# Minibinder variants against bacterial acyl carrier protein

The target was bacterial acyl carrier protein: MLPEIQSVFRDVFDDDTIVVERQTTAADVEQWDSLMHVTLMVHIERKFGVRFSSSEVSKLKNVGELVDLVTHHVQQKERGGAP

The starting minibinder was: SLSERETEEVGRTLIRLSGGDLDDLERLISIDFLFHYPFYTDEELERELPNITAAVAAILREFRAAGLGPMSEAEIERRAERVAEGVVEFLRNR

In silico complex, binder last:
């Protein structure tokens, strides 16, 4: 999942050199402001066919938590949205 | 707080990302504001509530002006208050 998330970062920031790791935060990436944050979330939602609540997104501390959130939603979608 | 120019640029981007869906727009507004306000005291949040409400209302007026959905001024204010109160409540509980 992390390489796929990194691909979205590179597309959204238009920078093929971006590397993200699980501990990467918004403070580590200069271009990661509020608008880019929303843009990134929407692009991830479209790529993986998932939808995040504002509460879920706002609790994220780093890229690792983002990867885990995407993975959780994708697994729920593949299981047919089990409870 | 955001300047009027920054609010107009943010609003246009959020409206575009929403695909013209009002509920999506409000969700994206909330994500954007919650990124801006990392740590405020309860007292500071109460002072910011009117500013957040005004900024959300401005974005909703842009949505209406773009022809994406009719809203009365009263509806705009109610929706803006709801979004702003949700943002403040989330931040208060952090």
């Amino acid at each position: 999942m992390l390489p796929e998330i990194q691909s979205v970062f590179r597309d959204v920031f238009d920078d093929d050199t971006i590397v993200v790791e699980r501990q990467t935060t918004a403070a580590d990436v200069e271009q990661w402001d509020s608008l880019m944050h929303v843009t990134l979330m929407v692009h991830i939602e479209r790529k993986f066919g998932v939808r995040f609540s504002s509460s879920e997104v706002s609790k994220l501390k780093n890229v690792g938590e983002l990867v885990d959130l995407v993975t959780h939603h994708v697994q729920q979608k593949e299981r047919g949205g089990a409870p | 707080s955001l300047s009027e120019r920054e609010t107009e640029e943010v609003g246009r981007t959020l409206i575009r990302l929403s695909g013209g869906d009002l509920d999506d727009l409000e969700r994206l507004i909330s994500i954007d504001f919650l990124f801006h306000y990392p740590f405020y005291t309860d007292e500071e949040l109460e002072r910011e509530l009117p500013n957040i409400t005004a900024a959300v209302a401005a974005i909703l007026r842009e949505f209406r002006a773009a022809g994406l959905g009719p809203m009365s001024e009263a509806e705009i204010e109610r929706r803006a208050e709801r979004v702003a109160e949700g943002v403040v409540e989330f931040l208060r509980n952090r």

All structures and binding effects described here were computed, not measured.

## Helix 2 and the target surface from S34 to S58

The first candidate carried D24N/R27E, and its predicted affinity fell far below that of the parent (the best design so far, here the starting sequence). In the parent, binder D24 formed a salt bridge with target R51. Binder R27 bridged to target E45, hydrogen-bonded to the F52 backbone and lay against R51 despite their like charges. The candidate could not be placed reliably, but removing one charge and reversing the other plausibly undid this pairing.

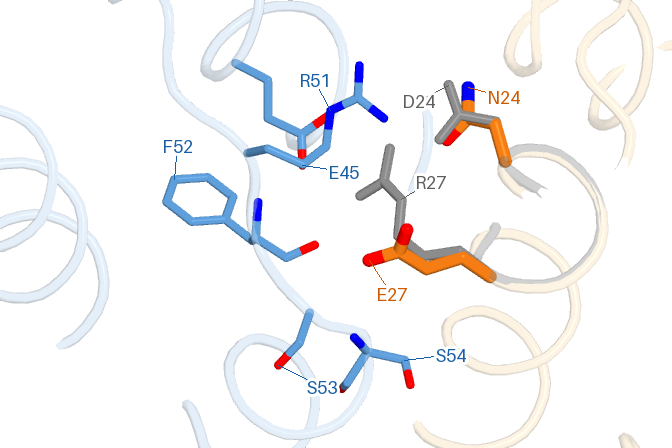
D24N/R27E is laid onto the parent's pose, with old side chains gray, new ones orange and target E45, R51, F52, S53 and S54 blue. The close-ups each come from a single predicted structure, whose polar contacts are dashed; only those that persist from model to model count as bonds in the text.

For L28W/F90T, the computed effect was inconsequential, and the parent stayed. Binder W28 kept the leucine's contacts with target V38 and V42 and also reached M41 and E45. Binder T90 only grazed target S58, whereas F90 had covered S55, S58 and K59, and binder L17 lost its hold on target V42 and R46. The gains and losses may have cancelled.

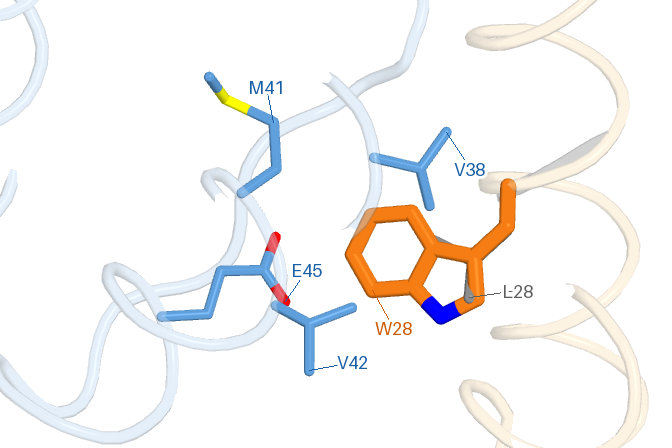
L28W is shown with target V38, M41, V42 and E45.

In the modelled complex, R27W/L34F bound far less favorably than the parent. Binder L34 had rested on target S58, and no dependable pose showed where either new ring went. Tryptophan cannot replace the salt bridge from binder R27 to target E45, which is a possible cause, though added bulk at either position could also have mattered.

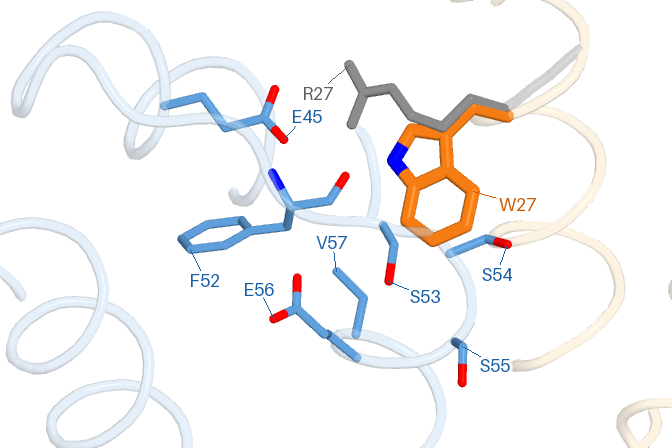
R27W is overlaid on the parent's pose beside target E45 and F52 through V57.

With V10E/L34D, predicted binding got much worse. Binder V10 had packed against target L35, and binder L34 against target S58. The candidate's placement was uncertain, so its contacts were unknown. Both substitutions exchanged a hydrocarbon side chain for a carboxylate, which is costly to pull out of water without a suitable partner and may have fitted poorly against these uncharged residues.

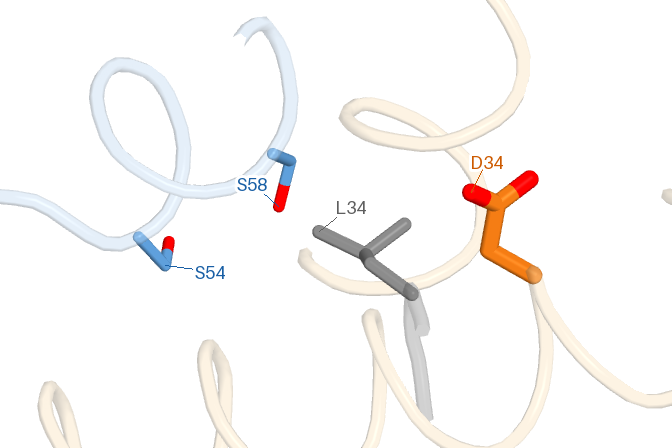
L34D is superimposed on the parent's pose near target S54 and S58.

D24S/I31W seemed to leave predicted affinity where it was, and was not kept. Binder S24 gave up the salt bridge and barely reached target R51. Binder W31 retained the isoleucine's packing on target V38, S54 and V57, added M41 and F52, and hydrogen-bonded to S54. Meanwhile, binder F90 shifted from target S58 and K59 toward S54. There was apparently room for a large ring at position 31, and its packing may have offset the losses.

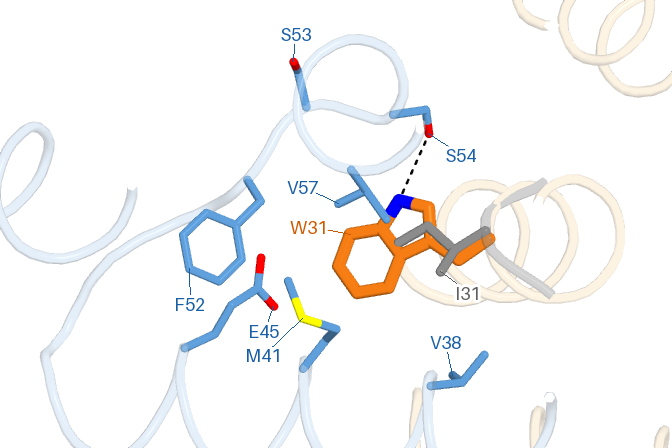
I31W is shown among target V38, M41, E45, F52, S53, S54 and V57.

The computed affinity of D24Y/R27V/F35M declined sharply relative to the parent. Binder Y24 hydrogen-bonded to target E45 and lay against E45 and R51, while binder V27 touched only target S54, so the salt bridges were gone. Binder F35 had spread across target A26, W32, D33, S34 and H37, but methionine reached just S34 and H37. Binder L17 also came away from target V38 and T39. Any of these losses could have contributed.

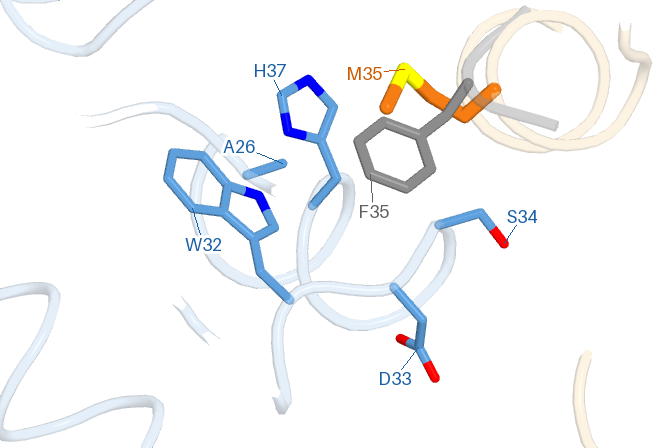
F35M is shown with target A26, W32, D33, S34 and H37.

For D32M/L34R, the computed verdict was beneficial, and this candidate became the parent. Binder D32 had hydrogen-bonded to target S34, whereas methionine packed against both S34 and V38. Binder R34 lay on target S58 as the leucine had. The gain came even though binder H36 lost its hydrogen bond and packing with target S34, and binder F90 left target S55. A nonpolar side chain beside V38 is an appealing explanation, but the substitutions were not tested separately.

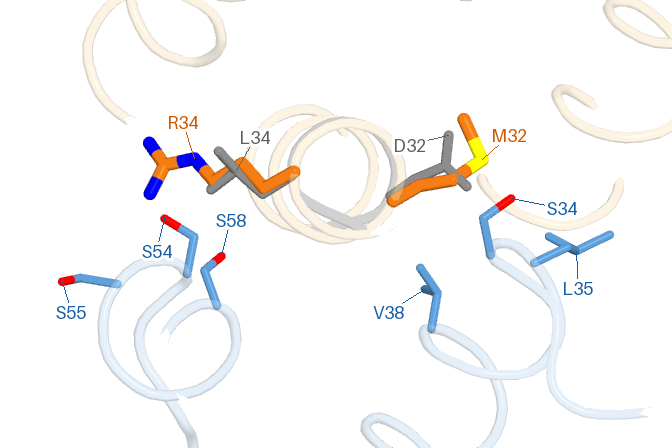
D32M/L34R is shown with target S34, L35, V38, S54, S55 and S58.

S30P/F35E/H36Q was modelled as binding much less favorably than this new parent. Binder S30 and H36 had only brushed target S54 and S34, respectively, while binder F35 had covered the patch around target W32 and H37. No trustworthy pose emerged. Replacing that ring with a charge probably cost packing, and proline, which lacks a backbone NH, may have disturbed helix 2.

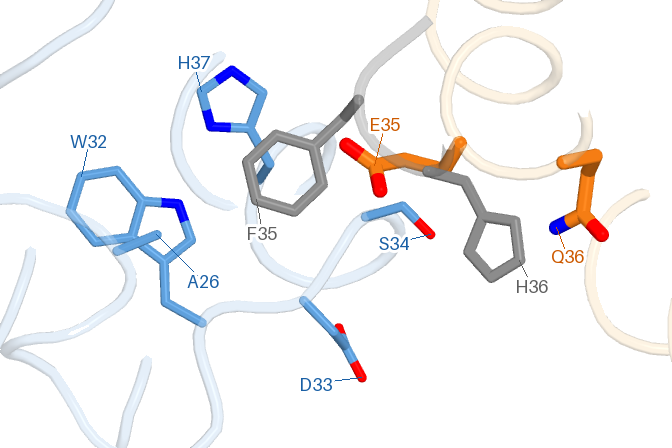
F35E/H36Q is shown beside target A26, W32, D33, S34 and H37.

When it came to I31G/M32L/F90T, predicted binding got far worse. In the parent, binder I31 sat on target V38, S54 and V57, binder M32 on target S34 and V38, and binder F90 on target S58. The new contacts could not be assigned with confidence. Glycine is a reasonable suspect, since it removes the side chain and loosens helices, though the other substitutions may have contributed.

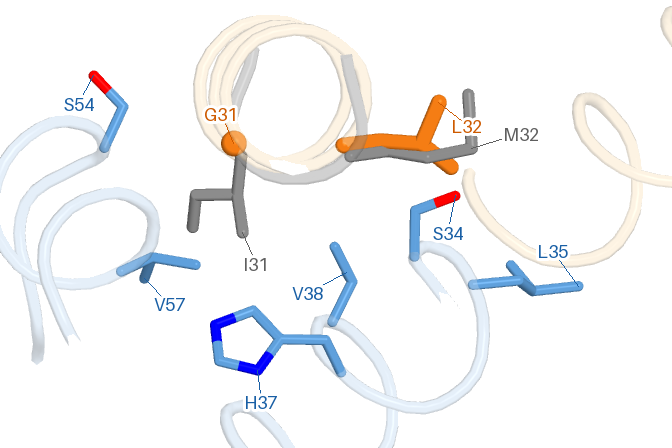
I31G/M32L is shown with target S34, L35, H37, V38, S54 and V57.

D24E/R27Q/S30H appeared to leave predicted affinity far lower, again without a reliable pose. Binder E24 kept the charge that had paired with target R51, but neutral Q27 could not form the arginine's salt bridge to target E45. Histidine also added bulk where binder S30 had just reached target S54. Lost charge pairing, crowding or both could account for the drop.

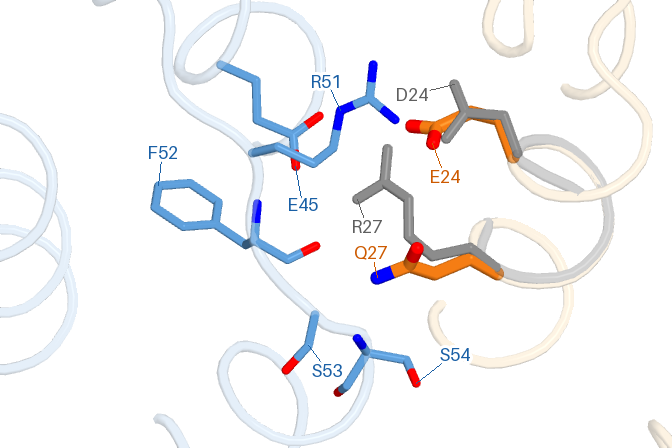
D24E/R27Q is laid onto the parent's pose beside target E45, R51, F52, S53 and S54.

## The target helix around L35 and the binder's periphery

In silico, the affinity of V10I/M32F improved over the parent, and both substitutions were carried forward. Binder F32 kept the methionine's contacts with target S34 and V38 and added L35, which binder I10 now barely met although V10 had packed against it. Binder H36 regained its hydrogen bond to target S34. The contacts suggest that a broad, rigid ring suited this largely nonpolar helix face, without isolating its contribution.

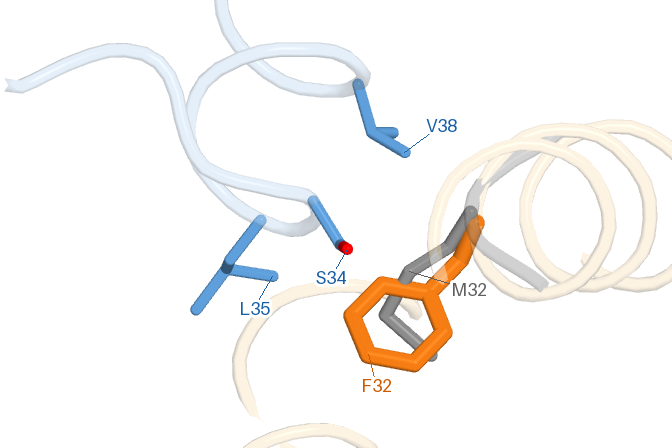
M32F is shown against target S34, L35 and V38.

D24Q/F35S was predicted to be detrimental. Binder Q24 still lay against target R51, but without a salt bridge. Binder S35 made a backbone hydrogen bond to target S34 in place of the ring's packing on A26, D33, S34 and H37. Nearby, binder F32 lost target V38, and binder H36 lost its hydrogen bond to target S34. Serine was probably too small to cover this patch, though the missing charge could also have mattered.

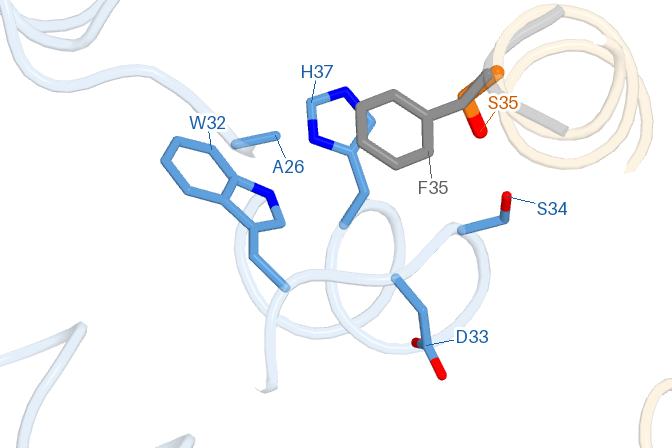
F35S is shown with target A26, W32, D33, S34 and H37.

In the computed complex, L17N/F90T bound far less favorably than the parent. Binder L17 had packed on target T39 and V42, with a backbone hydrogen bond to R46. Asparagine kept V42 and hydrogen-bonded to T39 but lost R46. Binder T90 only skimmed target S58, where F90 had covered S58 and K59, and new hydrogen bonds and packing between binder R34 and target S54 did not compensate. F90T had been tolerated alongside L28W, so the cost may have come from asparagine or from the combination.

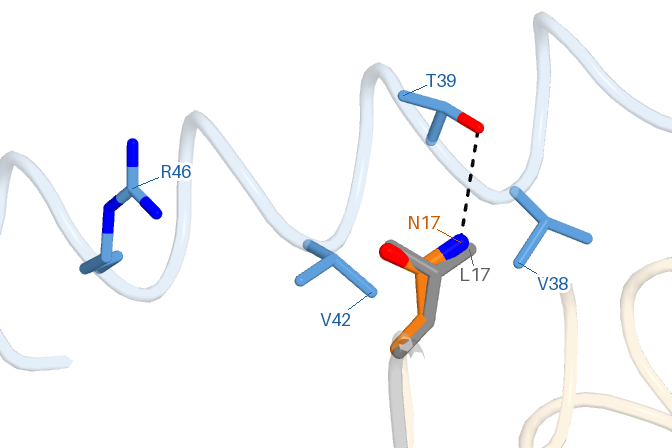
L17N is shown beside target V38, T39, V42 and R46.

With F39H/A66E, predicted binding was essentially unchanged, and the parent was retained. Binder position 39 lay in a loop and position 66 in helix 3. Neither made lasting contact with the target before or after substitution, which fits the neutral result.

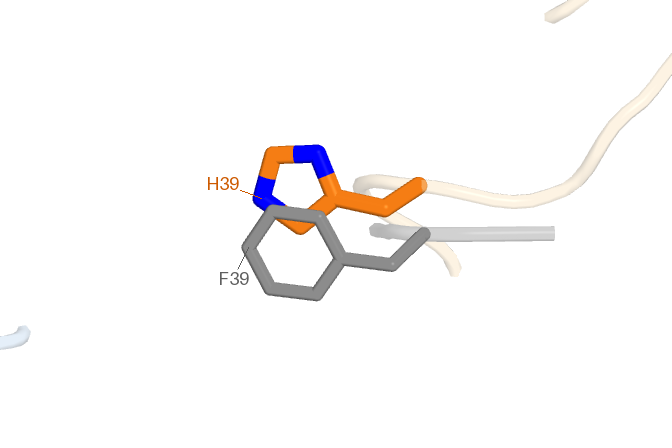
F39H is shown with no target residue close enough to be drawn.

As for I10L/D24R/F32L, modelled binding got much worse. Binder L10 packed on target L35, and binder L32 touched the same residues as the phenylalanine. Binder R24 bridged to target E45 but pressed a positive charge against target R51, the aspartate's former partner. Elsewhere, binder L14 and R27 lost their packing on target L35 and R51, respectively, and binder H36 lost its hydrogen bond to target S34. Repulsion and a smaller side chain at 32 are both plausible causes.

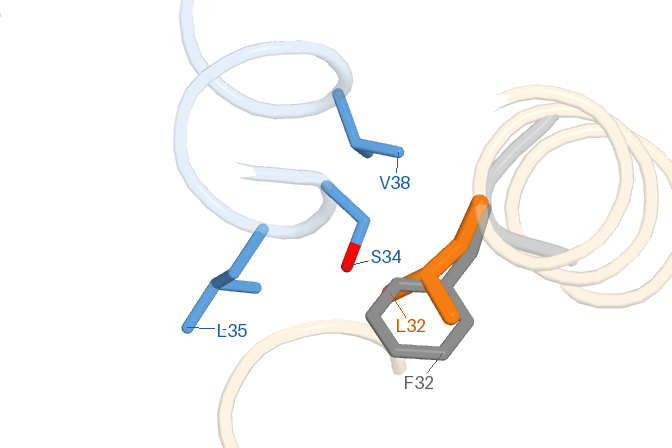
F32L is shown with target S34, L35 and V38.

I10V/P38R/E62Q appeared to leave predicted affinity higher, making this candidate the parent. The restored binder V10 only grazed target L35, as isoleucine had. In the binder's loop, R38 just reached target A26 where proline had made no steady contact, and position 62 in helix 3 stayed out of the interface. Binder H36 gained packing on target S34. These small changes do not clearly explain the improvement.

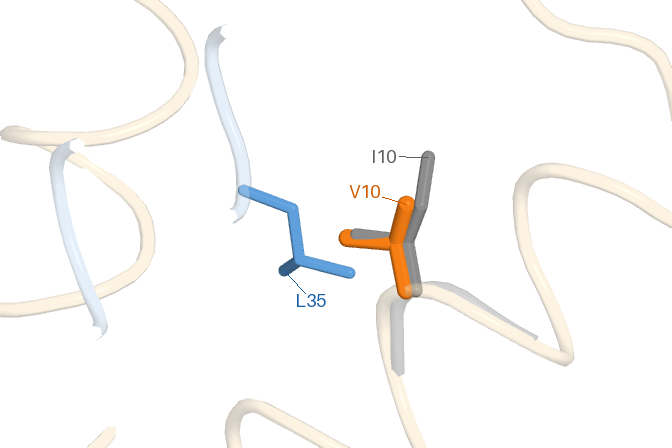
I10V is shown beside target L35.

## The target patch around V42, E45 and R46

The computed affinity of R27E/L28N declined steeply relative to the parent, and the binder adopted a different pose. Binder E27 formed a salt bridge with target R51 and lay against R46, abandoning the arginine's bonds to E45 and the F52 backbone. Binder N28 kept target V42 but lost V38. Charge reversal and a polar group on this nonpolar surface may together have displaced the binder.

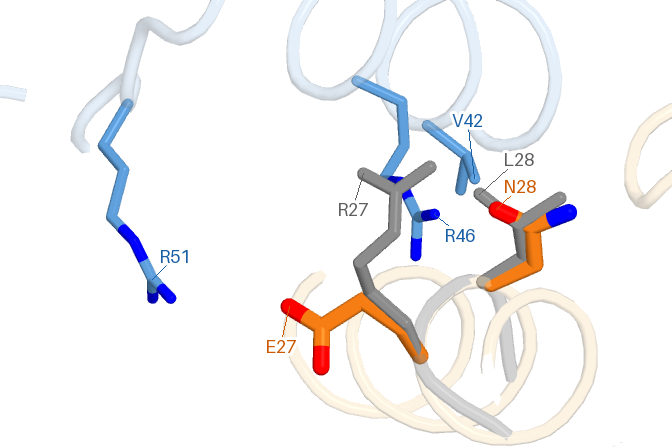
R27E/L28N is shown near target V42, R46 and R51, with the old binder laid onto the new pose.

V10I/L17Q was inconsequential in the predictions and was not carried forward. Binder I10 lost the valine's faint contact with target L35. Binder Q17 hydrogen-bonded to target T39, replacing the leucine's packing on V38, T39 and V42 and its backbone bond to R46. Position 17 could evidently accept a polar residue. However, asparagine had also bonded to T39, so that bond alone does not explain why this candidate held up.

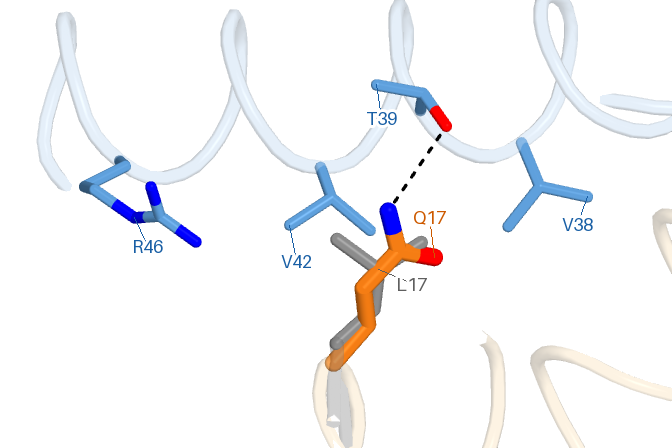
L17Q is shown with target V38, T39, V42 and R46.

In the modelled complex, L17I/R27Y bound less favorably than the parent. Binder I17 kept target V42 and the backbone bond to R46 but lost V38 and T39, and binder L28 came off target V42. Binder Y27 hydrogen-bonded to target E45 and the F52 backbone while lying along E45 and R51 through S54. Tyrosine thus reproduced much of the arginine's role, but the missing salt bridge, the thinner nonpolar packing or both may have outweighed its wider reach.

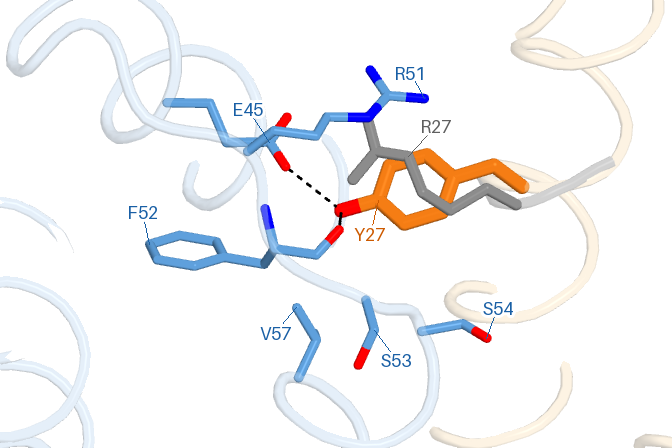
R27Y is shown among target E45, R51, F52, S53, S54 and V57.

## The whole interface

The best design overall was the I10V/P38R/E62Q candidate. It differed from the start by D32F/L34R/P38R/E62Q and was predicted to bind far better, with a confidently modelled interface.

Its sequence was: SLSERETEEVGRTLIRLSGGDLDDLERLISIFFRFHYRFYTDEELERELPNITAAVAAILRQFRAAGLGPMSEAEIERRAERVAEGVVEFLRNR

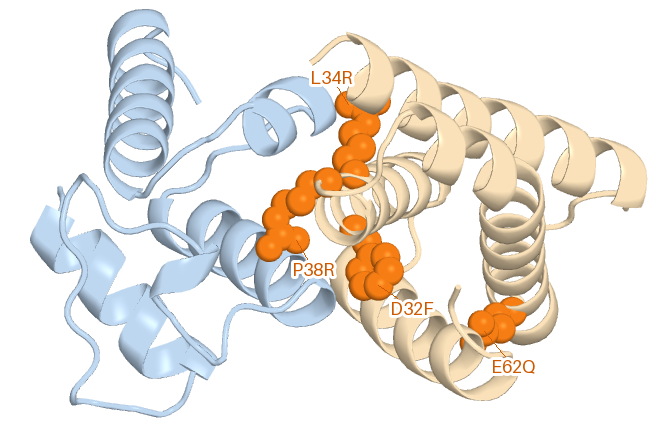
The final complex is shown with the target pale blue, the binder pale orange and the side chains that differ from the start as orange spheres.

The predictions favored a largely nonpolar face on binder helix 2. L28 and I31 covered target V38 and its surroundings, F32 lay across target S34, L35 and V38, and F35 filled the patch by target A26 and H37. Position 32 fared best with a large hydrophobic side chain, and every candidate that removed the ring at 35 lost ground. Tryptophan was tolerated at 28 or 31 without a net gain. Around this core, binder T13, L14 and L17 lined the target helix from L35 to V42, binder H36 hydrogen-bonded to target S34, and binder R34 and F90 rested on target S58.

At the charged edge, the predictions favored arginine at binder 27, facing target E45 and the F52 backbone, as every candidate that replaced it fell behind. Aspartate at binder 24 complemented target R51 but seemed more negotiable, as did binder L17 and F90, since each was replaced in a candidate that matched its parent.

The predictions disfavored candidates that reversed the charge at binder 24 or 27, put polar residues at 28 or 35, placed acids at both 10 and 34, or introduced proline or glycine into helix 2. Because substitutions always came in groups, the firmest preferences were those that recurred: a positive, hydrogen-bonding side chain at 27, an aromatic ring at 35 and hydrophobic packing between them.